# Fitting a nanobody to a glutaredoxin domain-containing protein

A protein surface that mixes greasy side chains with charged ones poses a chemical problem. A binder must cover the nonpolar atoms without stranding a charge away from both water and a partner. Here the target is a glutaredoxin domain-containing protein, and the binder is a nanobody of 118 residues.

Target sequence: MVEIIMFTGDTCGKCKGAKFNLGNLPPEAKEKLNLIERNVDQDPMAKRILTEKMGLNTLPTFVIDGNYDKPLIGFEENMGKIMEVLGL

Starting nanobody: QVQLVESGGGLVQAGGSLRLSCAASRSDVRIYIMGWYRQAPGKQRELVADISEDGDTNYADSVKGRFTIARDNAKNTAYLQMNSLKPEDTAVYYCNAFLSYRGMFELWGQGTQVTVSS

Folding the sequences together gives this model.
Amino acid sequence: MVEIIMFTGDTCGKCKGAKFNLGNLPPEAKEKLNLIERNVDQDPMAKRILTEKMGLNTLPTFVIDGNYDKPLIGFEENMGKIMEVLGL
Amino acid sequence: QVQLVESGGGLVQAGGSLRLSCAASRSDVRIYIMGWYRQAPGKQRELVADISEDGDTNYADSVKGRFTIARDNAKNTAYLQMNSLKPEDTAVYYCNAFLSYRGMFELWGQGTQVTVSS
Repeated sequence: MVEIIMFTGDTCGKCKGAKFNLGNLPPEAKEKLNLIERNVDQDPMAKRILTEKMGLNTLPTFVIDGNYDKPLIGFEENMGKIMEVLGL
Repeated sequence: QVQLVESGGGLVQAGGSLRLSCAASRSDVRIYIMGWYRQAPGKQRELVADISEDGDTNYADSVKGRFTIARDNAKNTAYLQMNSLKPEDTAVYYCNAFLSYRGMFELWGQGTQVTVSS
């Protein structure tokens, strides 16, 4: 199981695209994925983590296996890395 | 290895009070934010309250004026004082912390049942 935290927001179009692509992964990859969405507009703690502690304001941003020191900023920019950790 | 140790839940009648505690298992960590989420059956987990290392607090609208969060930095412990409890406060309460110990981590407690009977 690979835990991927995806920071999202209510008006984030790129977040919708990322969710769509991750939802359409092959079954074998989806079985490895534990996707946790943290919507910063609905979860004030998540917003404080992203903006105050990670110093970021870009959505979507991904954290793989709890590694908050090495976030992946943007889905299109990191699609290859995300697929690689899922065995693709 | 760092863990969050939770206590203080239970059964209480409407109008009553409970105090939840959450302590980090190590003293050599820096805790940036501590707080509680809650999850009732069939509902999504929601933030209840949090407190930063500087003492800044945030509360859900549904608990403002009834719940107070505080922290004791010497014990790496947060407390949630829950007053004027209502049946809708019934949920599993999860302690959460964002901290630094050889890198940034988010930790979750195992959860504490709070049941408010009418």

Residues are numbered sequentially along each chain, without an antibody numbering scheme. All structures and binding effects are model predictions, and experiments might show otherwise.

The site includes a helical stretch of the target carrying Pro44, Met45, Arg48, Ile49 and Lys53, with Arg38 on a strand and Asp43, Tyr68 and Asp69 in loops. The nanobody meets it with its three binding loops, CDR1 to CDR3, and framework residues Tyr37 and Leu47. Each step alters the best design so far, called the reference, and is compared with it.

## CDR1 and CDR2 along the helix

Step 1 changes glycine 35 to asparagine and aspartate 56 to serine, and the predicted result is far worse. In the reference, Gly35 grazes the target's Met45 and Asp56 grazes its Arg48. The variant cannot be placed on the target with confidence. Crowding near Met45 is a possible cause, but the two effects cannot be separated.

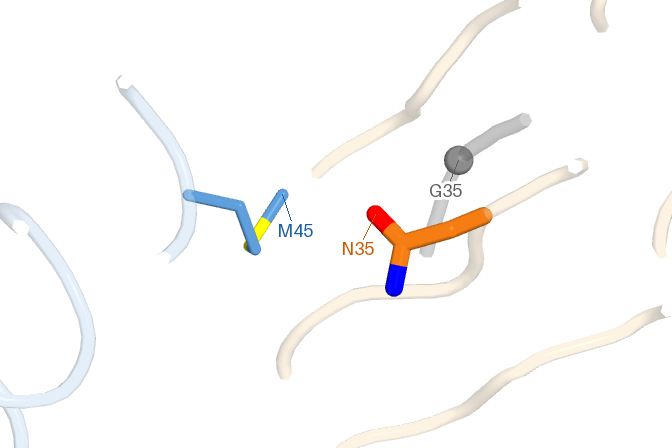
Glycine 35 to asparagine beside the target's Met45, with the old side chain gray, the new one orange and target residues blue. Throughout, dashed lines are the polar contacts of just the one model drawn; the discussion ignores those that don't recur across predictions.

After step 2, asparagine 58 to glutamate, the binder is predicted to hold more loosely than the reference. Asn58 lightly touches the target's Pro44 and Arg48. An acid might be expected to suit the arginine, yet no reliable pose emerges, so nearby opposite charge is apparently not enough.

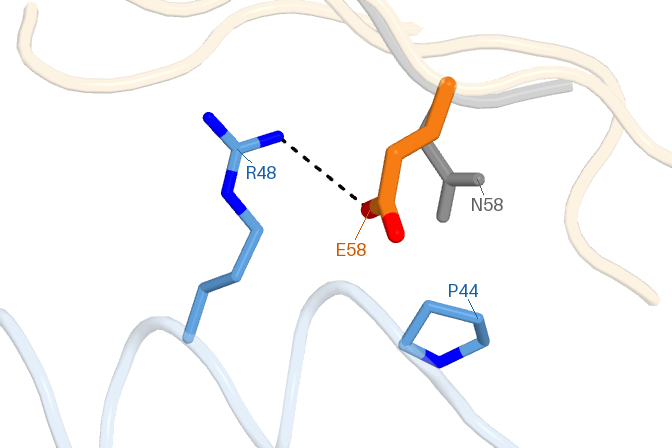
Asparagine 58 to glutamate, with the target's Pro44 and Arg48.

Step 3 pairs tyrosine 32 to serine with isoleucine 33 to glutamate, and computes as better. Ser32 keeps only a trace of the tyrosine's packing on the target's Lys53. Glu33 trades packing on Met45 for salt bridges to the target's Arg48 and Lys53, although it lies near the like charge of the target's Glu52.

Elsewhere, the binder's Met104 reaches the target's Met54, while its Tyr37 leaves Met45 and its Glu53 loses a salt bridge to Lys53. The new charge pairs may explain the gain, but neither substitution is tested alone. Both enter the reference.

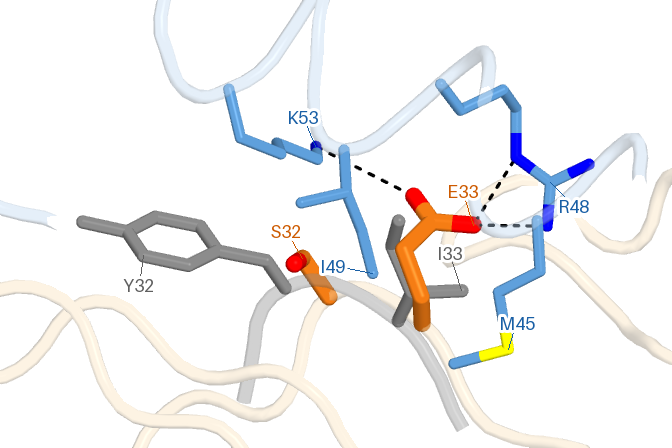
Isoleucine 33 to glutamate and tyrosine 32 to serine, with the target's Met45, Arg48, Ile49 and Lys53.

When step 4 changes aspartate 50 to glutamate, predicted binding weakens greatly. Asp50 rests against the target's Met45 and forms a salt bridge with Arg48, whereas the variant has no dependable pose. Since the charge is unchanged, the extra methylene group probably finds too little room.

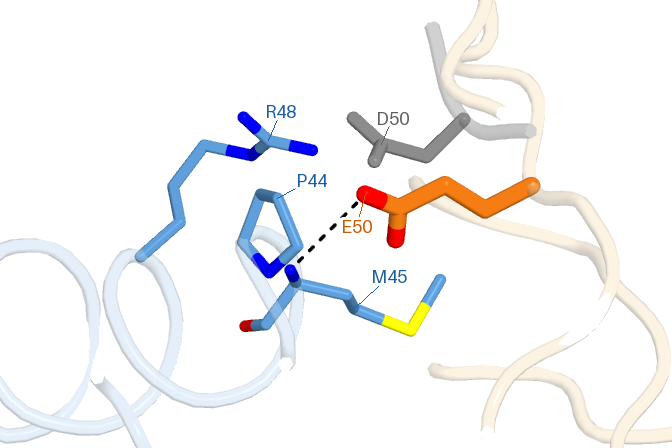
Aspartate 50 to glutamate, with the target's Pro44, Met45 and Arg48.

## Side chains around Arg48 and Lys53

Step 5 changes isoleucine 51 to phenylalanine and phenylalanine 98 to tyrosine, and the prediction is worse. Ile51 only brushes the target's Arg48, while Phe98 lies against its Ile49, Lys53 and Tyr68. The new complex is uncertain, so either the added bulk at 51 or the hydroxyl at 98 could be responsible.

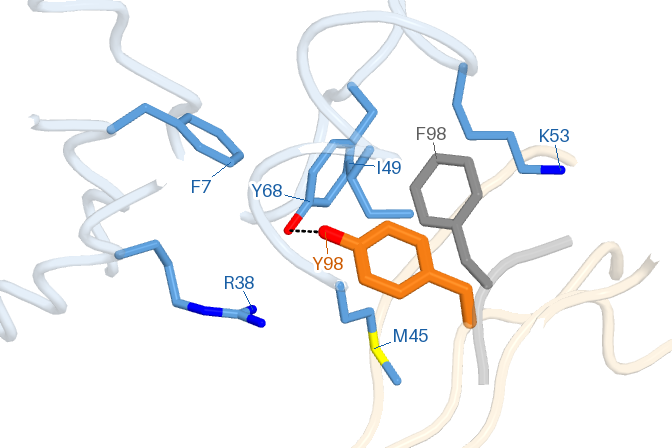
Phenylalanine 98 to tyrosine, with target residues including Ile49, Lys53 and Tyr68.

After step 6, glutamate 33 to leucine, the modelled grip is tighter. Leu33 gives up the salt bridges and packs against the target's Met45, Arg48 and Lys53. The binder's Tyr37 returns to Met45 as its Asn96 leaves, and its Asp56 gains a backbone hydrogen bond with Arg48.

Arginine and lysine have long hydrocarbon stems beneath their charged tips. Leucine plausibly covers these while removing the repulsion from the target's Glu52. It is carried forward.

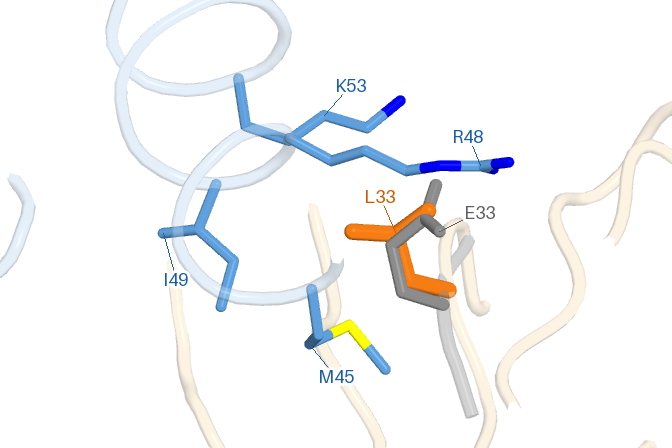
Glutamate 33 to leucine, with the target's Met45, Arg48, Ile49 and Lys53.

Step 7, serine 32 to proline with asparagine 58 to tyrosine, computes as far worse. Both positions keep their target partners, Lys53 and Pro44 respectively. However, the binder's Leu33 loses Met45, which its Asn96 touches again, and the hydrogen bond from its Asp56 disappears. Either the rigid proline or the large ring may shift the fit.

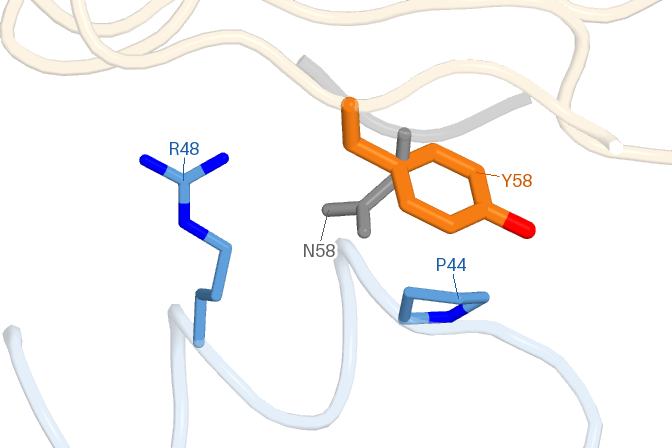
Asparagine 58 to tyrosine, with the target's Pro44 and Arg48.

When step 8 changes isoleucine 51 to leucine, binding is expected to weaken sharply. A faint touch on the target's Arg48 gives way to no consistent contact, which hardly explains so large an effect. Ile51 may instead support the shape of CDR2.

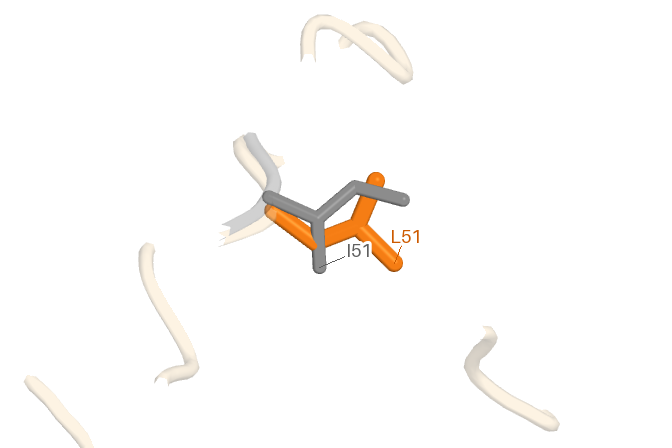
Isoleucine 51 to leucine, with no target residue close enough to be drawn.

Step 9 changes asparagine 58 to aspartate and serine 100 to threonine, and the prediction is better. Asp58 stays against the target's Pro44 and adds a salt bridge to Arg48, although the binder's Asp56 loses its hydrogen bond there. Thr100 packs on the target's Lys53, where serine had no lasting contact.

Set beside step 2, this suggests that an acid at 58 must be short, but threonine may share the credit. Both substitutions join the reference.

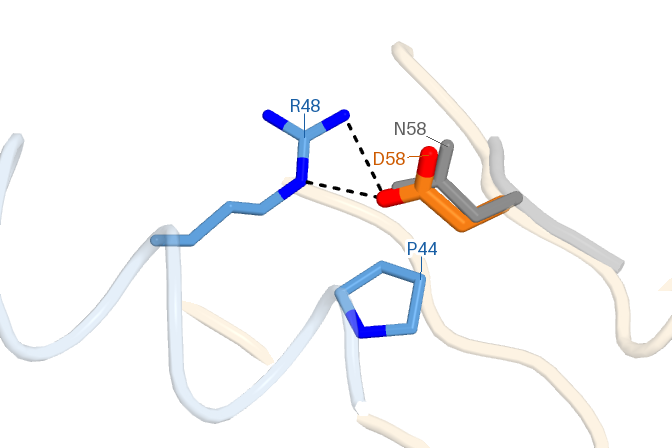
Asparagine 58 to aspartate, with the target's Pro44 and Arg48.

After step 10, serine 32 to phenylalanine, the binder is predicted to hold far more loosely. The ring packs on the target's Lys53, as serine does, but the binder's Leu33 loses that lysine and its Met104 loses Met54. Its Asn96 regains Met45. Bulk at 32 seems to displace useful neighbors, consistent with the gain when tyrosine is removed in step 3.

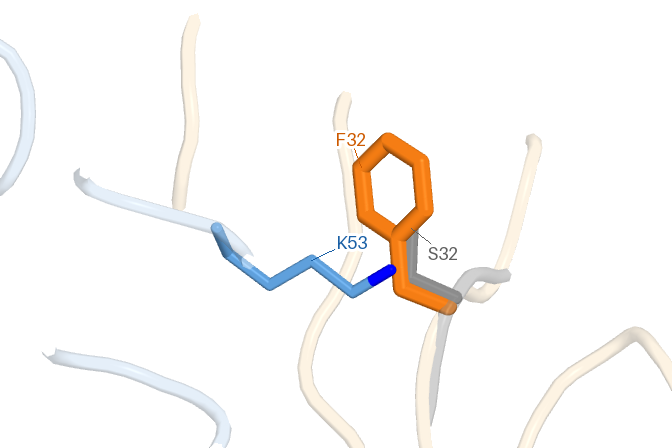
Serine 32 to phenylalanine, with the target's Lys53.

## CDR3 and CDR1 around Ile49, Lys53 and Tyr68

Step 11, phenylalanine 98 to serine, computes as far worse. The ring that spans the target's Ile49, Lys53 and Tyr68 is gone, and no confident pose remains. A small polar side chain presumably leaves this patch uncovered.

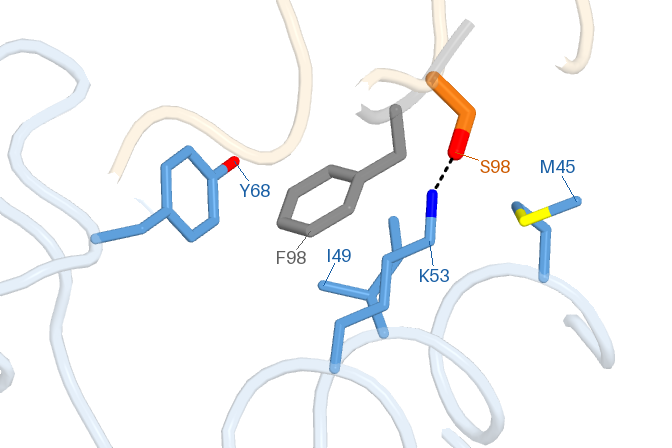
Phenylalanine 98 to serine, with the target's Met45, Ile49, Lys53 and Tyr68.

When step 12 changes serine 32 to proline and aspartate 56 to serine, predicted binding weakens. Pro32 still packs on the target's Lys53, and Ser56 turns a glancing contact with Arg48 into a hydrogen bond. The binder's Met104, however, loses the target's Met54. Each substitution has now appeared in two unfavorable pairs, though never alone.

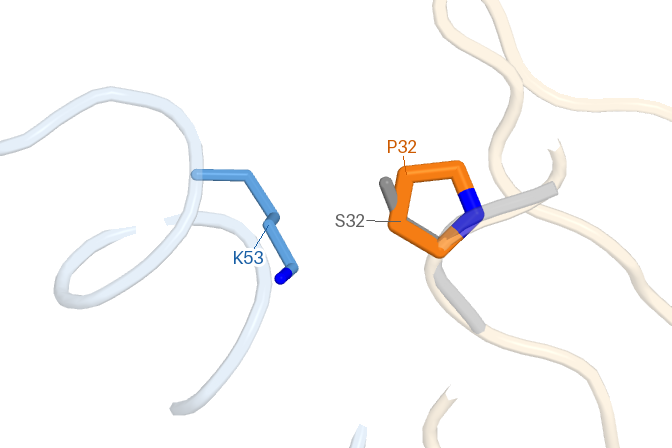
Serine 32 to proline, with the target's Lys53.

Step 13 changes phenylalanine 98 to leucine, and the prediction is far worse. The packing on the target's Ile49, Lys53 and Tyr68 again gives way to an uncertain complex. Leucine is nonpolar too, so the ring's size and flat shape probably matter.

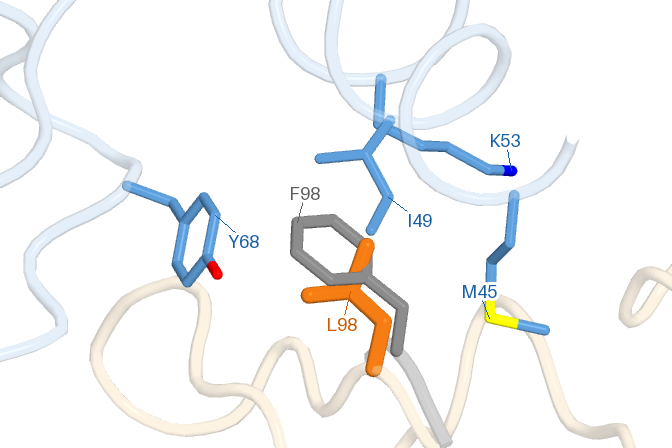
Phenylalanine 98 to leucine, with the target's Met45, Ile49, Lys53 and Tyr68.

After step 14, phenylalanine 98 to leucine with tyrosine 101 to threonine, the modelled hold is far looser than the reference's. Tyr101 has no stable target contact to lose, and the variant cannot be positioned reliably. The leucine alone is enough for such an outcome, so little is learned about position 101.

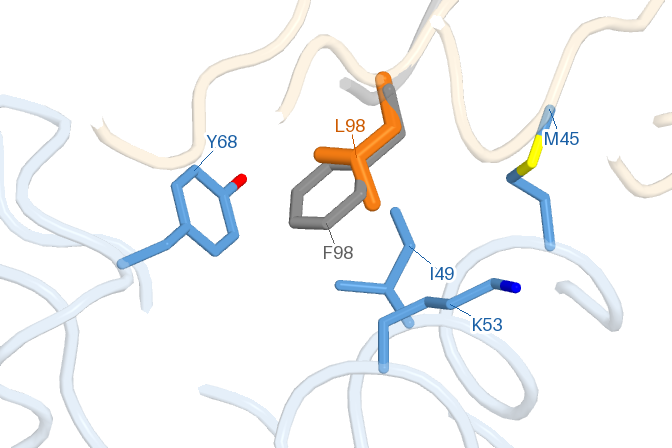
Phenylalanine 98 to leucine in step 14, with the target's Met45, Ile49, Lys53 and Tyr68.

## CDR2 at Met45 and the rim of the interface

Step 15, aspartate 50 to glycine, computes as better. Asp50 packs on the target's Met45, hydrogen-bonds to its backbone and pairs with Arg48. Gly50 merely grazes Met45, and the binder's Tyr37 loses that residue too.

These losses do not explain the gain. One inference, which also fits step 4, is that an acid is costly to bury in this tight space, especially once the binder's Asp58 can pair with Arg48. Glycine is retained.

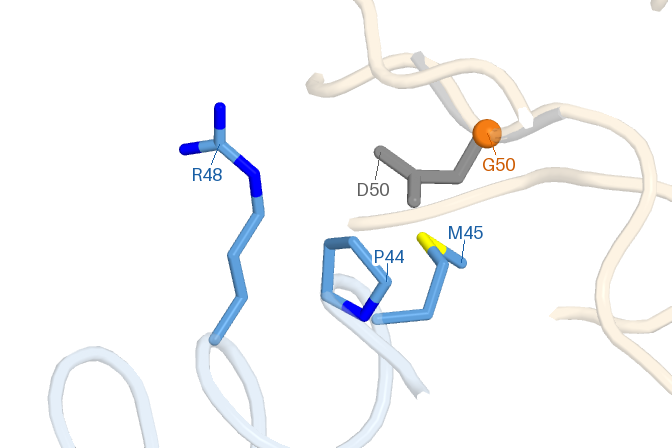
Aspartate 50 to glycine, with the target's Pro44, Met45 and Arg48.

When step 16 changes serine 32 to aspartate and phenylalanine 105 to arginine, binding is expected to strengthen. Asp32 keeps the packing on the target's Lys53 and adds a salt bridge. Arg105 brushes the target's Tyr68, where phenylalanine had no steady contact. The binder's Thr100 settles back against Lys53 as its Met104 leaves it. The salt bridge is a plausible cause, though it is not isolated, and both substitutions are kept.

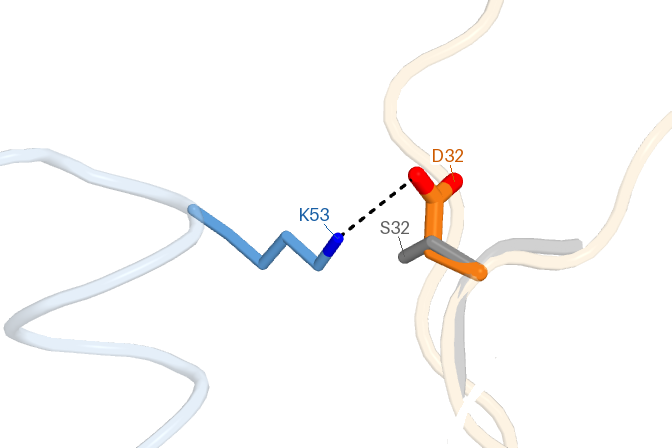
Serine 32 to aspartate, with the target's Lys53.

## The assembled interface

The design from step 16 is the best overall. It is predicted to bind far better than the start, with a confidently modelled interface, and differs from it by Asp32, Leu33, Gly50, Asp58, Thr100 and Arg105.

Final nanobody: QVQLVESGGGLVQAGGSLRLSCAASRSDVRIDLMGWYRQAPGKQRELVAGISEDGDTDYADSVKGRFTIARDNAKNTAYLQMNSLKPEDTAVYYCNAFLTYRGMRELWGQGTQVTVSS

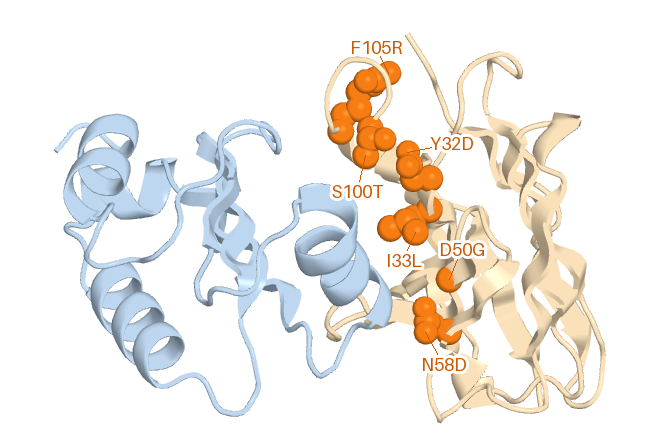
The final complex, with the target pale blue, the binder pale orange and side chains that differ from the start as orange spheres.

The predictions favor a nonpolar center. The binder's Phe98 covers the target's Ile49, Lys53 and Tyr68, and its Leu33 lies against Met45, Arg48 and Lys53, with its Thr100 also packing on that lysine. Around this center they favor acids matched to the target's basic residues: Asp58 for Arg48, and Asp32 and Glu53 for Lys53. Asp32 and Asp58 each arrive with a second substitution, so their individual value is less certain.

Other binder residues hold the edges and are never varied. Tyr37 hydrogen-bonds to the target's Arg38 and Asp43, and Leu47 covers its Asp43, Pro44 and Met45. Met104 lies against the target's Met54, Tyr68 and Asp69, while Glu106 engages its Arg38 and Tyr68.

On the binder, the predictions favor glycine at 50 and keeping Ile51 and Phe98. They argue against a large ring at 32 and glutamate at 50 or 58. On evidence from paired substitutions only, they also discourage proline at 32, asparagine at 35, serine at 56 and tyrosine at 58.